Target, a cyclic nucleotide-binding domain-containing protein from Desulfobacter postgatei: MLTNLQDLHDFLSRVPLFSSVPADQIQVIAGLFKKEFYHKGDIICRQDEPGDCMYVIRSGTVSVFKEADGEKIFVTELKRGDFFGEISLLLKASRNSTIEASLDVALFWHVMESEKPGSNQVLQFL

Starting nanobody, numbered sequentially along the chain: QVQLVESGGGLVQAGGSLRLSCAASGITVSDYVMAWYRQDPGKQRALVARIRIVGPIFYDDSVKGRFTISRDNAKNTVHLQMNSLKPEDTAVYYCNADSRRTGQRYWGQGTQVTVSS

Predicted complex (target, then binder):
């Protein structure tokens, strides 16, 4: 079994969002993320709900939708190395889209709360 | 047939405490994102606290440190412990169950919380 922390560190160091982050800071950031799994078809984020975390895709894909007047409008697909949920977290705003797993998905996620240690370290690189 | 029944609301003095309960039937609360919303007259329901299947517990900034959401899987209930209540907490509180697998959302009938000075 691969060590989760080493796998996460190696993964995050190759993600474009953190590409300029020093290795010792990547290790700190890796300790802040947790894993979550979703099955194909699962709703990960709903449009208009409060955003309290961001996600980085480890494997699988998600579809991004805008919802208006009872319609769900496809916007884009995100894959390994992509991230989402960061804008609503940075702006302390509601989610601007609905995110669904389009395949089985493994995610890393981080809670952004003002009193949580390390939250500012992640925010400075967004 | 899904039913959510809230209880525990009422009139309480400022600084006091209430414990809201949401008894669920037709669903298993551990399989759902469970939440408490509040509604002020003429406004849309606003999220107060959310407990996910996996992931972070959410609290609105106005209640953080005073309110605690919890889930009792054995009794198939969700609770909102409301401490250090303020007149501003006065609202109708609704229990919500949200299936992230199907997209189905269920609501209770609401329970009134009134906090007097």
């Amino acid at each position: 079994m691969l060590t989760n922390l080493q796998d996460l560190h190696d993964f995050l160091s190759r993600v474009p969002l953190f590409s300029s982050v020093p290795a010792d800071q990547i290790q700190v950031i890796a300790g802040l993320f947790k894993k979550e799994f979703y099955h194909k078809g699962d709703i990960i984020c709903r449009q208009d709900e409060p955003g309290d975390c961001m996600y980085v895709i480890r494997s699988g894909t998600v579809s991004v939708f805008k919802e208006a007047d009872g319609e769900k409008i496809f916007v884009t697909e995100l894959k390994r190395g992509d991230f989402f949920g960061e804008i609503s977290l940075l702006l302390k705003a509601s989610r601007n889209s609905t995110i669904e797993a389009s395949l089985d998905v493994a995610l890393f996620w981080h809670v952004m709360e003002s009193e949580k240690p390390g939250s500012n370290q992640v925010l400075q690189f967004l | 047939q899904v039913q959510l029944v809230e209880s525990g609301g009422g009139l309480v003095q400022a600084g006091g405490s209430l414990r809201l309960s949401c008894a669920a039937s037709g669903i298993t609360v551990s399989d759902y994102v469970m939440a408490w919303y509040r509604q002020d007259p003429g406004k849309q329901r606003a999220l107060v606290a959310r407990i996910r299947i996996v992931g972070p517990i959410f609290y609105d900034d106005s209640v953080k440190g005073r309110f605690t959401i919890s889930r009792d899987n054995a009794k198939n209930t969700v609770h909102l412990q409301m401490n250090s209540l303020k007149p501003e907490d006065t609202a109708v509180y609704y229990c919500n169950a949200d299936s992230r697998r199907t997209g189905q959302r269920y609501w209770g009938q609401g329970t009134q919380v009134t906090v007097s000075s």

All structures and binding effects here are predictions drawn from computer-modelled interfaces, not measurements.

## Mutant 1

Q: What does F58H, in the binder's CDR2, do to the starting design?

A: The modelled interaction is essentially unchanged. F58 rests against target P50 and D52, while histidine keeps only the P50 contact. Binder R50 gains a hydrogen bond to the backbone of target P50, which may offset the loss. The starting sequence remains the working design.

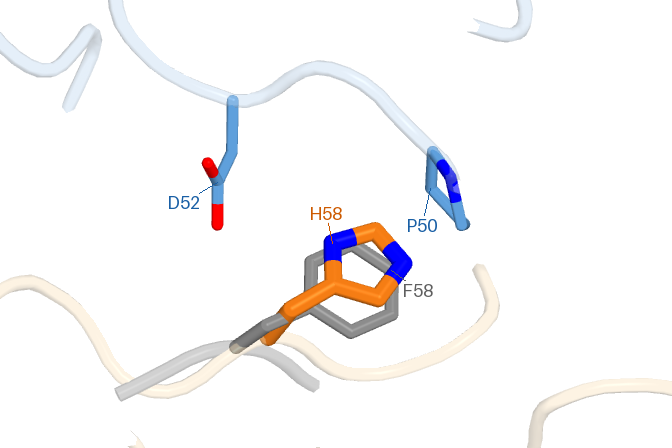
F58H beside target P50 and D52, with the old side chain gray, the new one orange and target residues blue. Only one of the repeated predictions is pictured each time, with dashes for its possible hydrogen bonds; some don't hold up in repeat predictions, and the text doesn't count them.

## Mutant 2

Q: How does G103R in CDR3 fare?

A: It is a far poorer predicted binder, with no reliable docked position. The backbone of binder G103 hydrogen-bonds to target R46. A side chain here may crowd that close approach or alter the loop's shape, and arginine also brings a like charge. G103 stays.

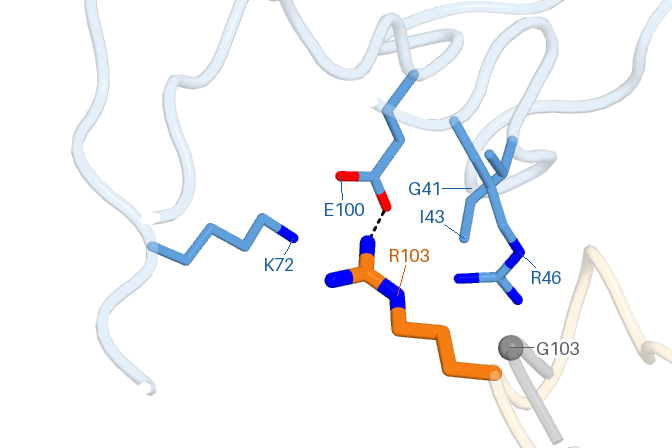
G103R with target G41, I43, R46, K72 and E100.

## Mutant 3

Q: What follows from G55L in CDR2?

A: The modelled interaction gets weaker. Binder G55 only grazes target E36 and W109, whereas leucine packs against target C53 and W109, and binder R52 is no longer near the like charge of target R95. These apparently helpful changes do not explain the result; perhaps the loop needs glycine's flexibility. G55 is kept.

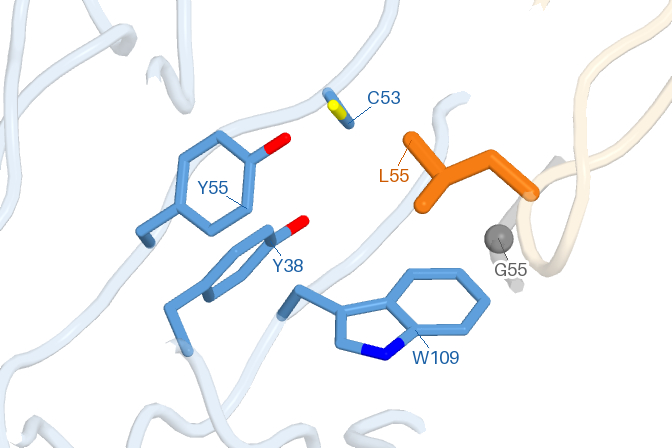
G55L with target Y38, C53, Y55 and W109.

## Mutant 4

Q: What happens with R50Y/G103L, spanning CDR2 and CDR3?

A: This mutant is expected to be a much weaker binder, and its placement is uncertain. Tyrosine cannot make binder R50's salt bridges to target E49 and D52, and leucine adds bulk where the binder's backbone meets target R46. Losing G103 may be enough, as in mutant 2, but the two effects cannot be separated. Neither substitution is kept.

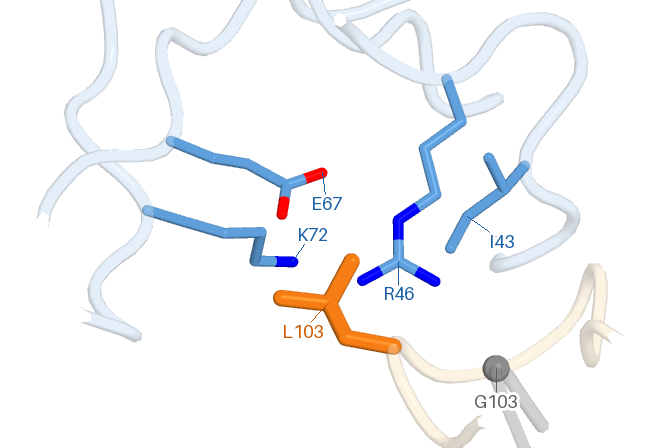
The G103L substitution with target I43, R46, E67 and K72.

## Mutant 5

Q: How does the CDR2 pair P56R/F58Y compare with the working design?

A: It is a better predicted binder. Binder P56 packs against target W109 and V111. Arginine retains the W109 contact and adds a salt bridge to target E36 and a hydrogen bond to target Y55, while Y58 covers target P50 and D52 as phenylalanine did.

Elsewhere, binder K64 gains a salt bridge to target E113, binder R50 and R52 lose theirs to target D52, and R52 no longer lies near target R95. The new polar contacts suggest that R56 drives the gain, though neither substitution is tested alone. Both enter the working design.

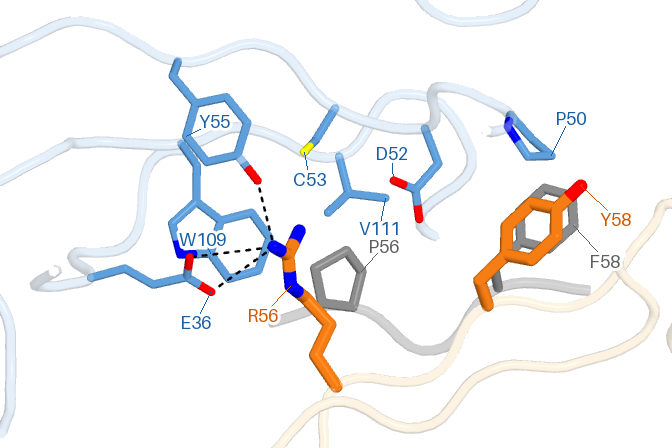
P56R/F58Y with target E36, P50, D52, Y55, W109 and V111.

## Mutant 6

Q: What is the effect of R56V/G103T, in CDR2 and CDR3?

A: The modelled interaction gets much weaker, and no dependable pose emerges. Valine cannot reproduce binder R56's polar bonds to target E36 and Y55, and branched threonine replaces the glycine beside target R46. Either could be responsible, and both are discarded.

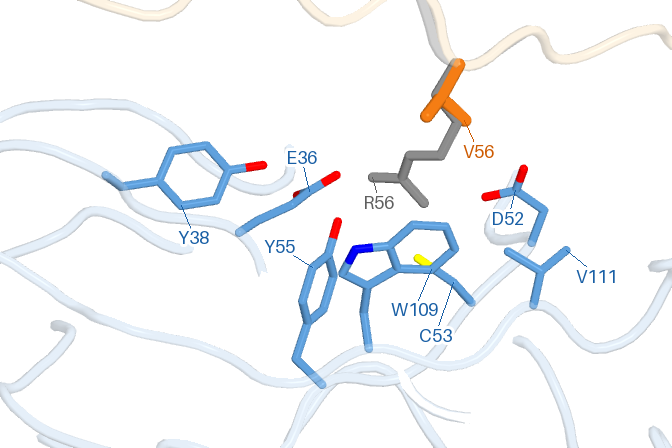
R56V laid onto the earlier design's pose, with target E36, Y55, W109 and V111.

## Mutant 7

Q: Where does V54L/R56E leave CDR2?

A: The mutant is a far poorer predicted binder that cannot be placed with confidence. Binder V54 only brushes target E36, while R56 forms a salt bridge with it. Glutamate would turn that attraction into repulsion, a plausible cause, although the larger leucine may contribute. The working design is unchanged.

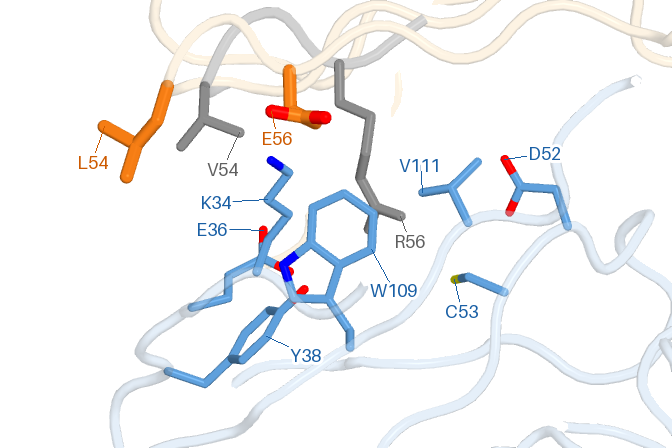
V54L/R56E with target K34, E36, Y38, D52 and W109.

## Mutant 8

Q: What does R101Y in CDR3 do?

A: It is expected to be a much weaker binder, with no settled pose. In the working design, binder R101 makes only light contact with target H39, G41 and D42, which hardly explains so large a loss. It does form a salt bridge with D42 in the starting model, so its charge may matter. R101 stays.

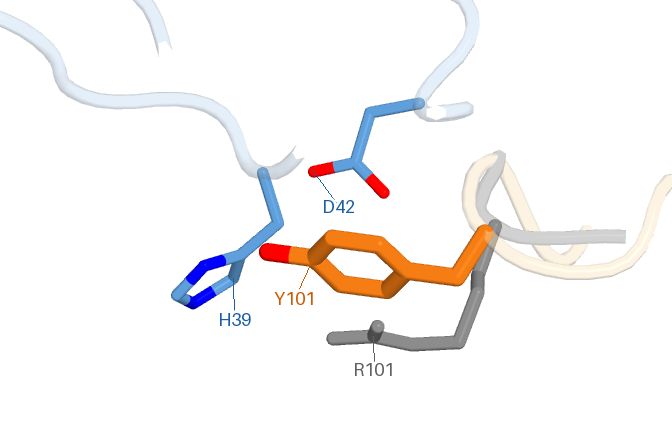
R101Y laid onto the earlier design's pose, with target H39 and D42.

## Mutant 9

Q: How does R56Q/Y58E in CDR2 turn out?

A: The modelled interaction gets far weaker, leaving the binder's position unresolved. Glutamine lacks the charge for binder R56's salt bridge to target E36. Glutamate at 58 removes the ring lying on target P50 and would put a negative charge near target D52. Both could hurt, and neither is carried forward.

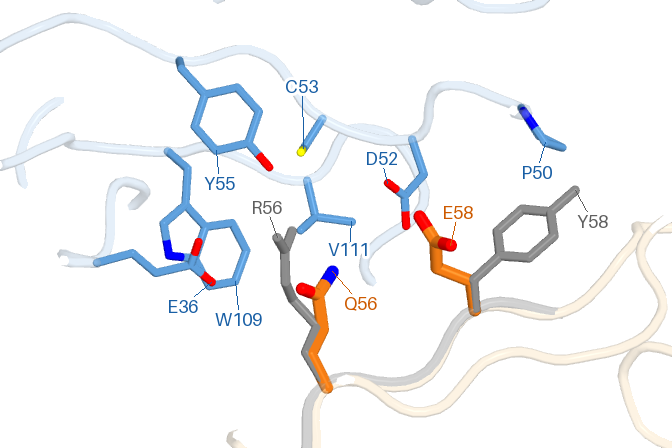
R56Q/Y58E laid onto the earlier design's pose, with target E36, P50, D52, Y55 and W109.

## Mutant 10

Q: And R101T, in CDR3?

A: This is a much poorer predicted binder, without a trustworthy pose. Binder R101's slight contacts with target H39, G41 and D42 again offer little explanation. Since small threonine and bulky tyrosine both lose, the missing positive charge near D42 seems a likelier cause than size. Arginine is retained.

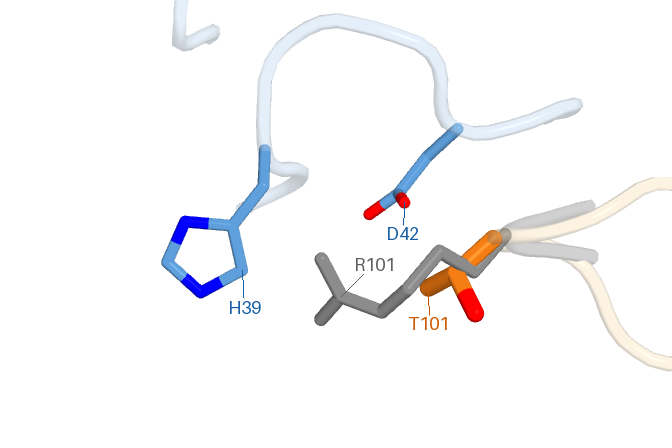
R101T laid onto the earlier design's pose, with target H39 and D42.

## Mutant 11

Q: What comes of D98Y/R105W in CDR3?

A: The mutant is expected to be a far weaker binder and does not dock convincingly. Binder D98 and R105 both lie against target R46, the first forming a salt bridge and the second bringing a like charge. Two aromatic rings would remove that repulsion, but also the salt bridge, and might crowd R46. Their separate effects are unknown, and both are dropped.

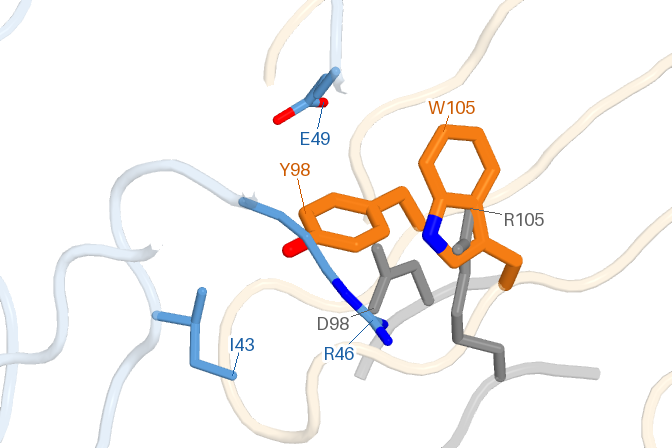
D98Y/R105W with target I43, R46 and E49.

## Mutant 12

Q: What does D98S do on its own in CDR3?

A: The modelled interaction gets much weaker, with no reliable pose. Serine adds no bulk and would relieve binder D98's repulsion with target E49, but it cannot form the salt bridge to target R46. That bridge therefore appears important, and its loss could also account for mutant 11. D98 stays.

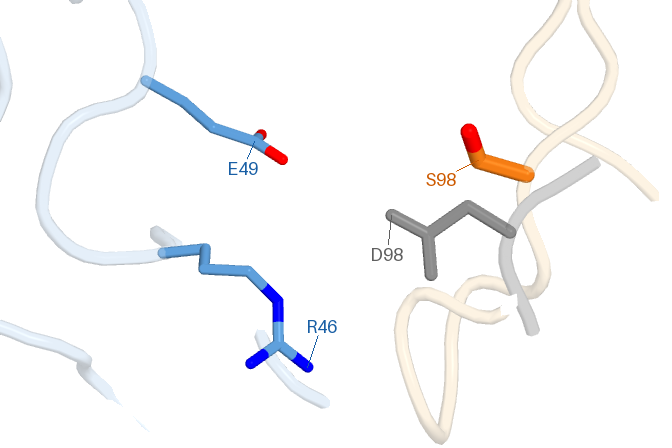
D98S with target R46 and E49.

## Mutant 13

Q: How does R52F in CDR2 perform?

A: It is a poorer predicted binder. Binder R52 only skims target Y38, I44 and Y55, and phenylalanine finds no consistent contact. Binder R101 gains packing against target H39, but binder K64 loses its salt bridge to target E113. That loss, or the removal of positive charge facing an acidic surface, may explain the decline. R52 is kept.

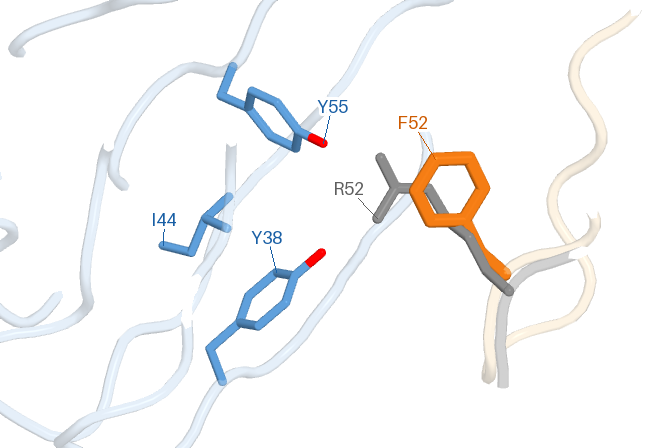
R52F with target Y38, I44 and Y55.

## Mutant 14

Q: What is the result of R56K in CDR2?

A: Lysine is expected to make a much weaker binder, and the model finds no firm placement. Binder R56 engages target E36, Y55 and W109 at once. Lysine keeps the charge but lacks the flat guanidinium group with its several hydrogen-bond donors, so charge alone appears insufficient. R56 remains.

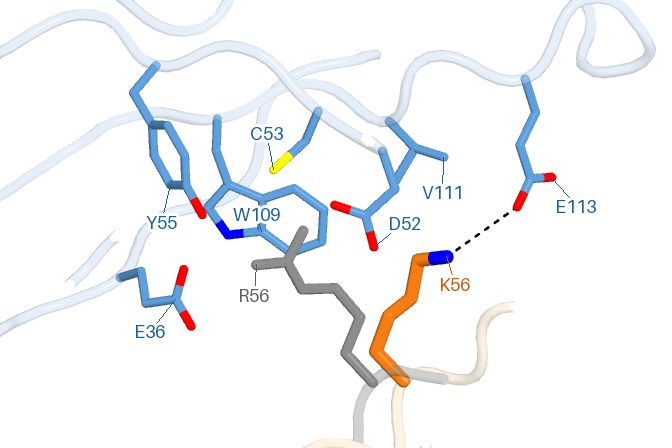
R56K with target E36, D52, Y55, W109 and V111.

## Mutant 15

Q: How does R100K in CDR3 compare?

A: It is a far poorer predicted binder, with an uncertain pose. Binder R100 pairs backbone to backbone with target I43, packs against target I43 and R46, hydrogen-bonds to the backbone of target I44 and forms a salt bridge with target E49. Lysine would keep the like charge near R46 but probably cannot reach I44 and E49 together. R100 is retained.

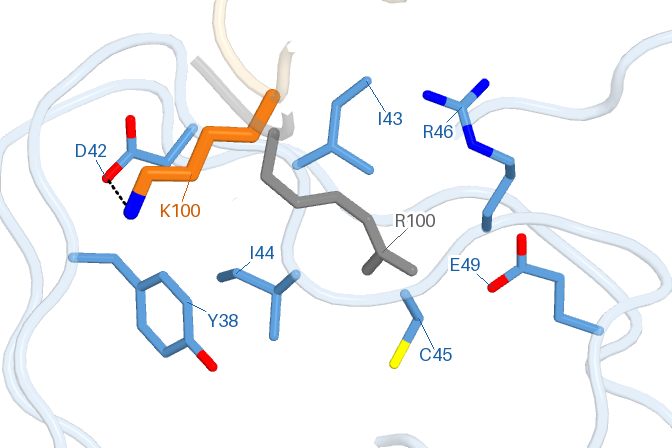
R100K with target I43, I44, R46 and E49.

## Mutant 16

Q: What happens with R50W in CDR2?

A: The modelled interaction gets stronger. Binder R50's salt bridge to target E49 gives way to tryptophan packing against E49 and target P50. Binder R52 takes over the bridge to E49, binder R56 gains one to target D52, and binder R101 packs against target H39. Binder D98 is also no longer close to the like charge of E49.

Binder Y58 loses its contact with target D52, and binder K64 its bridge to target E113. The broad ring probably suits the proline surface while neighbouring arginines satisfy the acids. W50 joins the working design.

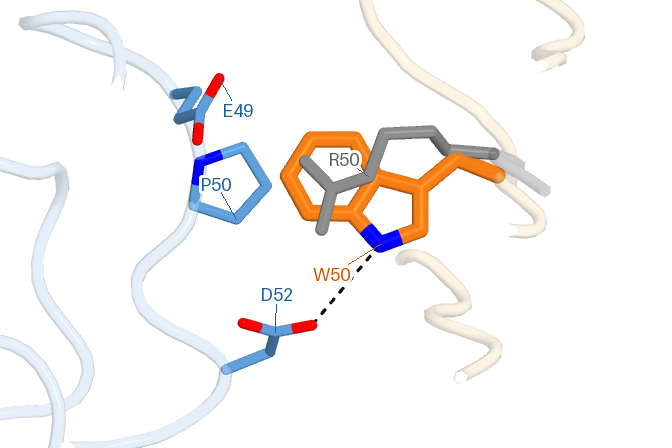
R50W with target E49, P50 and D52.

## Mutant 17

Q: What does Y58W in CDR2 do?

A: The mutant is expected to be a stronger binder. Of target P50 and D52, binder Y58 now touches only P50, whereas tryptophan covers both, and binder W50 also gains packing against D52. The two large rings seem to cover this target loop more completely. W58 is carried forward.

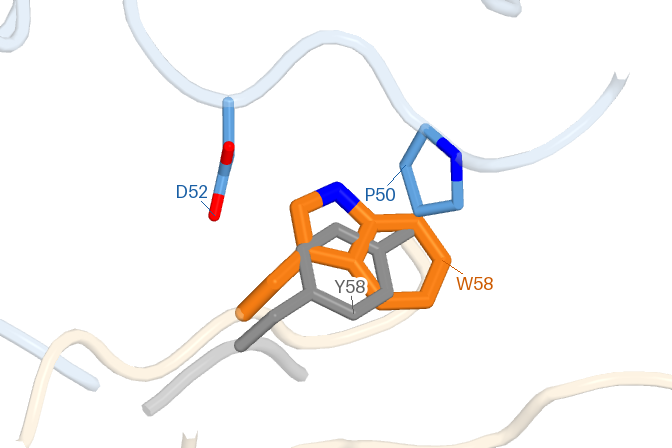
Y58W with target P50 and D52.

## The final design

The best design overall carries R50W/P56R/F58W. It is a far better predicted binder than the starting nanobody, though its modelled interface is only moderately certain.

Final sequence: QVQLVESGGGLVQAGGSLRLSCAASGITVSDYVMAWYRQDPGKQRALVAWIRIVGRIWYDDSVKGRFTISRDNAKNTVHLQMNSLKPEDTAVYYCNADSRRTGQRYWGQGTQVTVSS

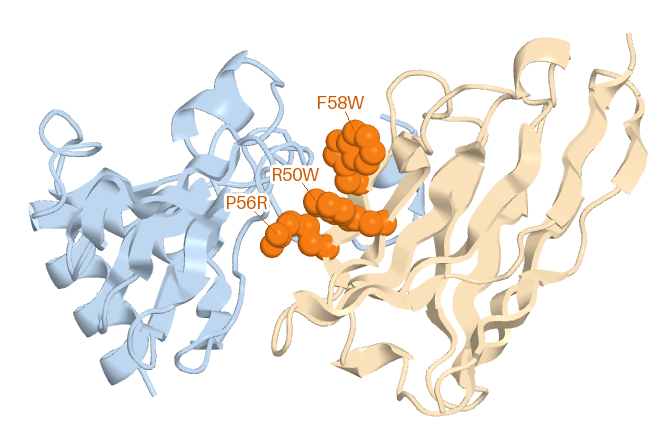
The whole final complex, with the target pale blue, the binder pale orange and side chains that differ from the start shown as orange spheres.

## What this target wants

In CDR2, the predictions favor large aromatic rings at binder positions 50 and 58, covering the target's E49, P50 and D52 loop. They also favor arginine at 56, which in the final model bridges to target D52, hydrogen-bonds to target Y55 and packs against target C53, W109 and V111. Binder R52 supplies the positive charge for target E49.

In CDR3, they favor keeping the original residues: D98 for its salt bridge to target R46, R100 for its network with target I43, I44 and E49, R101 beside target H39 and D42, and G103 where the backbone meets target R46.

The predictions argue against replacing the glycines at binder positions 55 and 103, removing the charge at 52, 98 or 101, and treating lysine as a stand-in for arginine at 56 or 100. Acidic residues at 56 and 58 also look unfavorable, although they are tested only alongside other substitutions.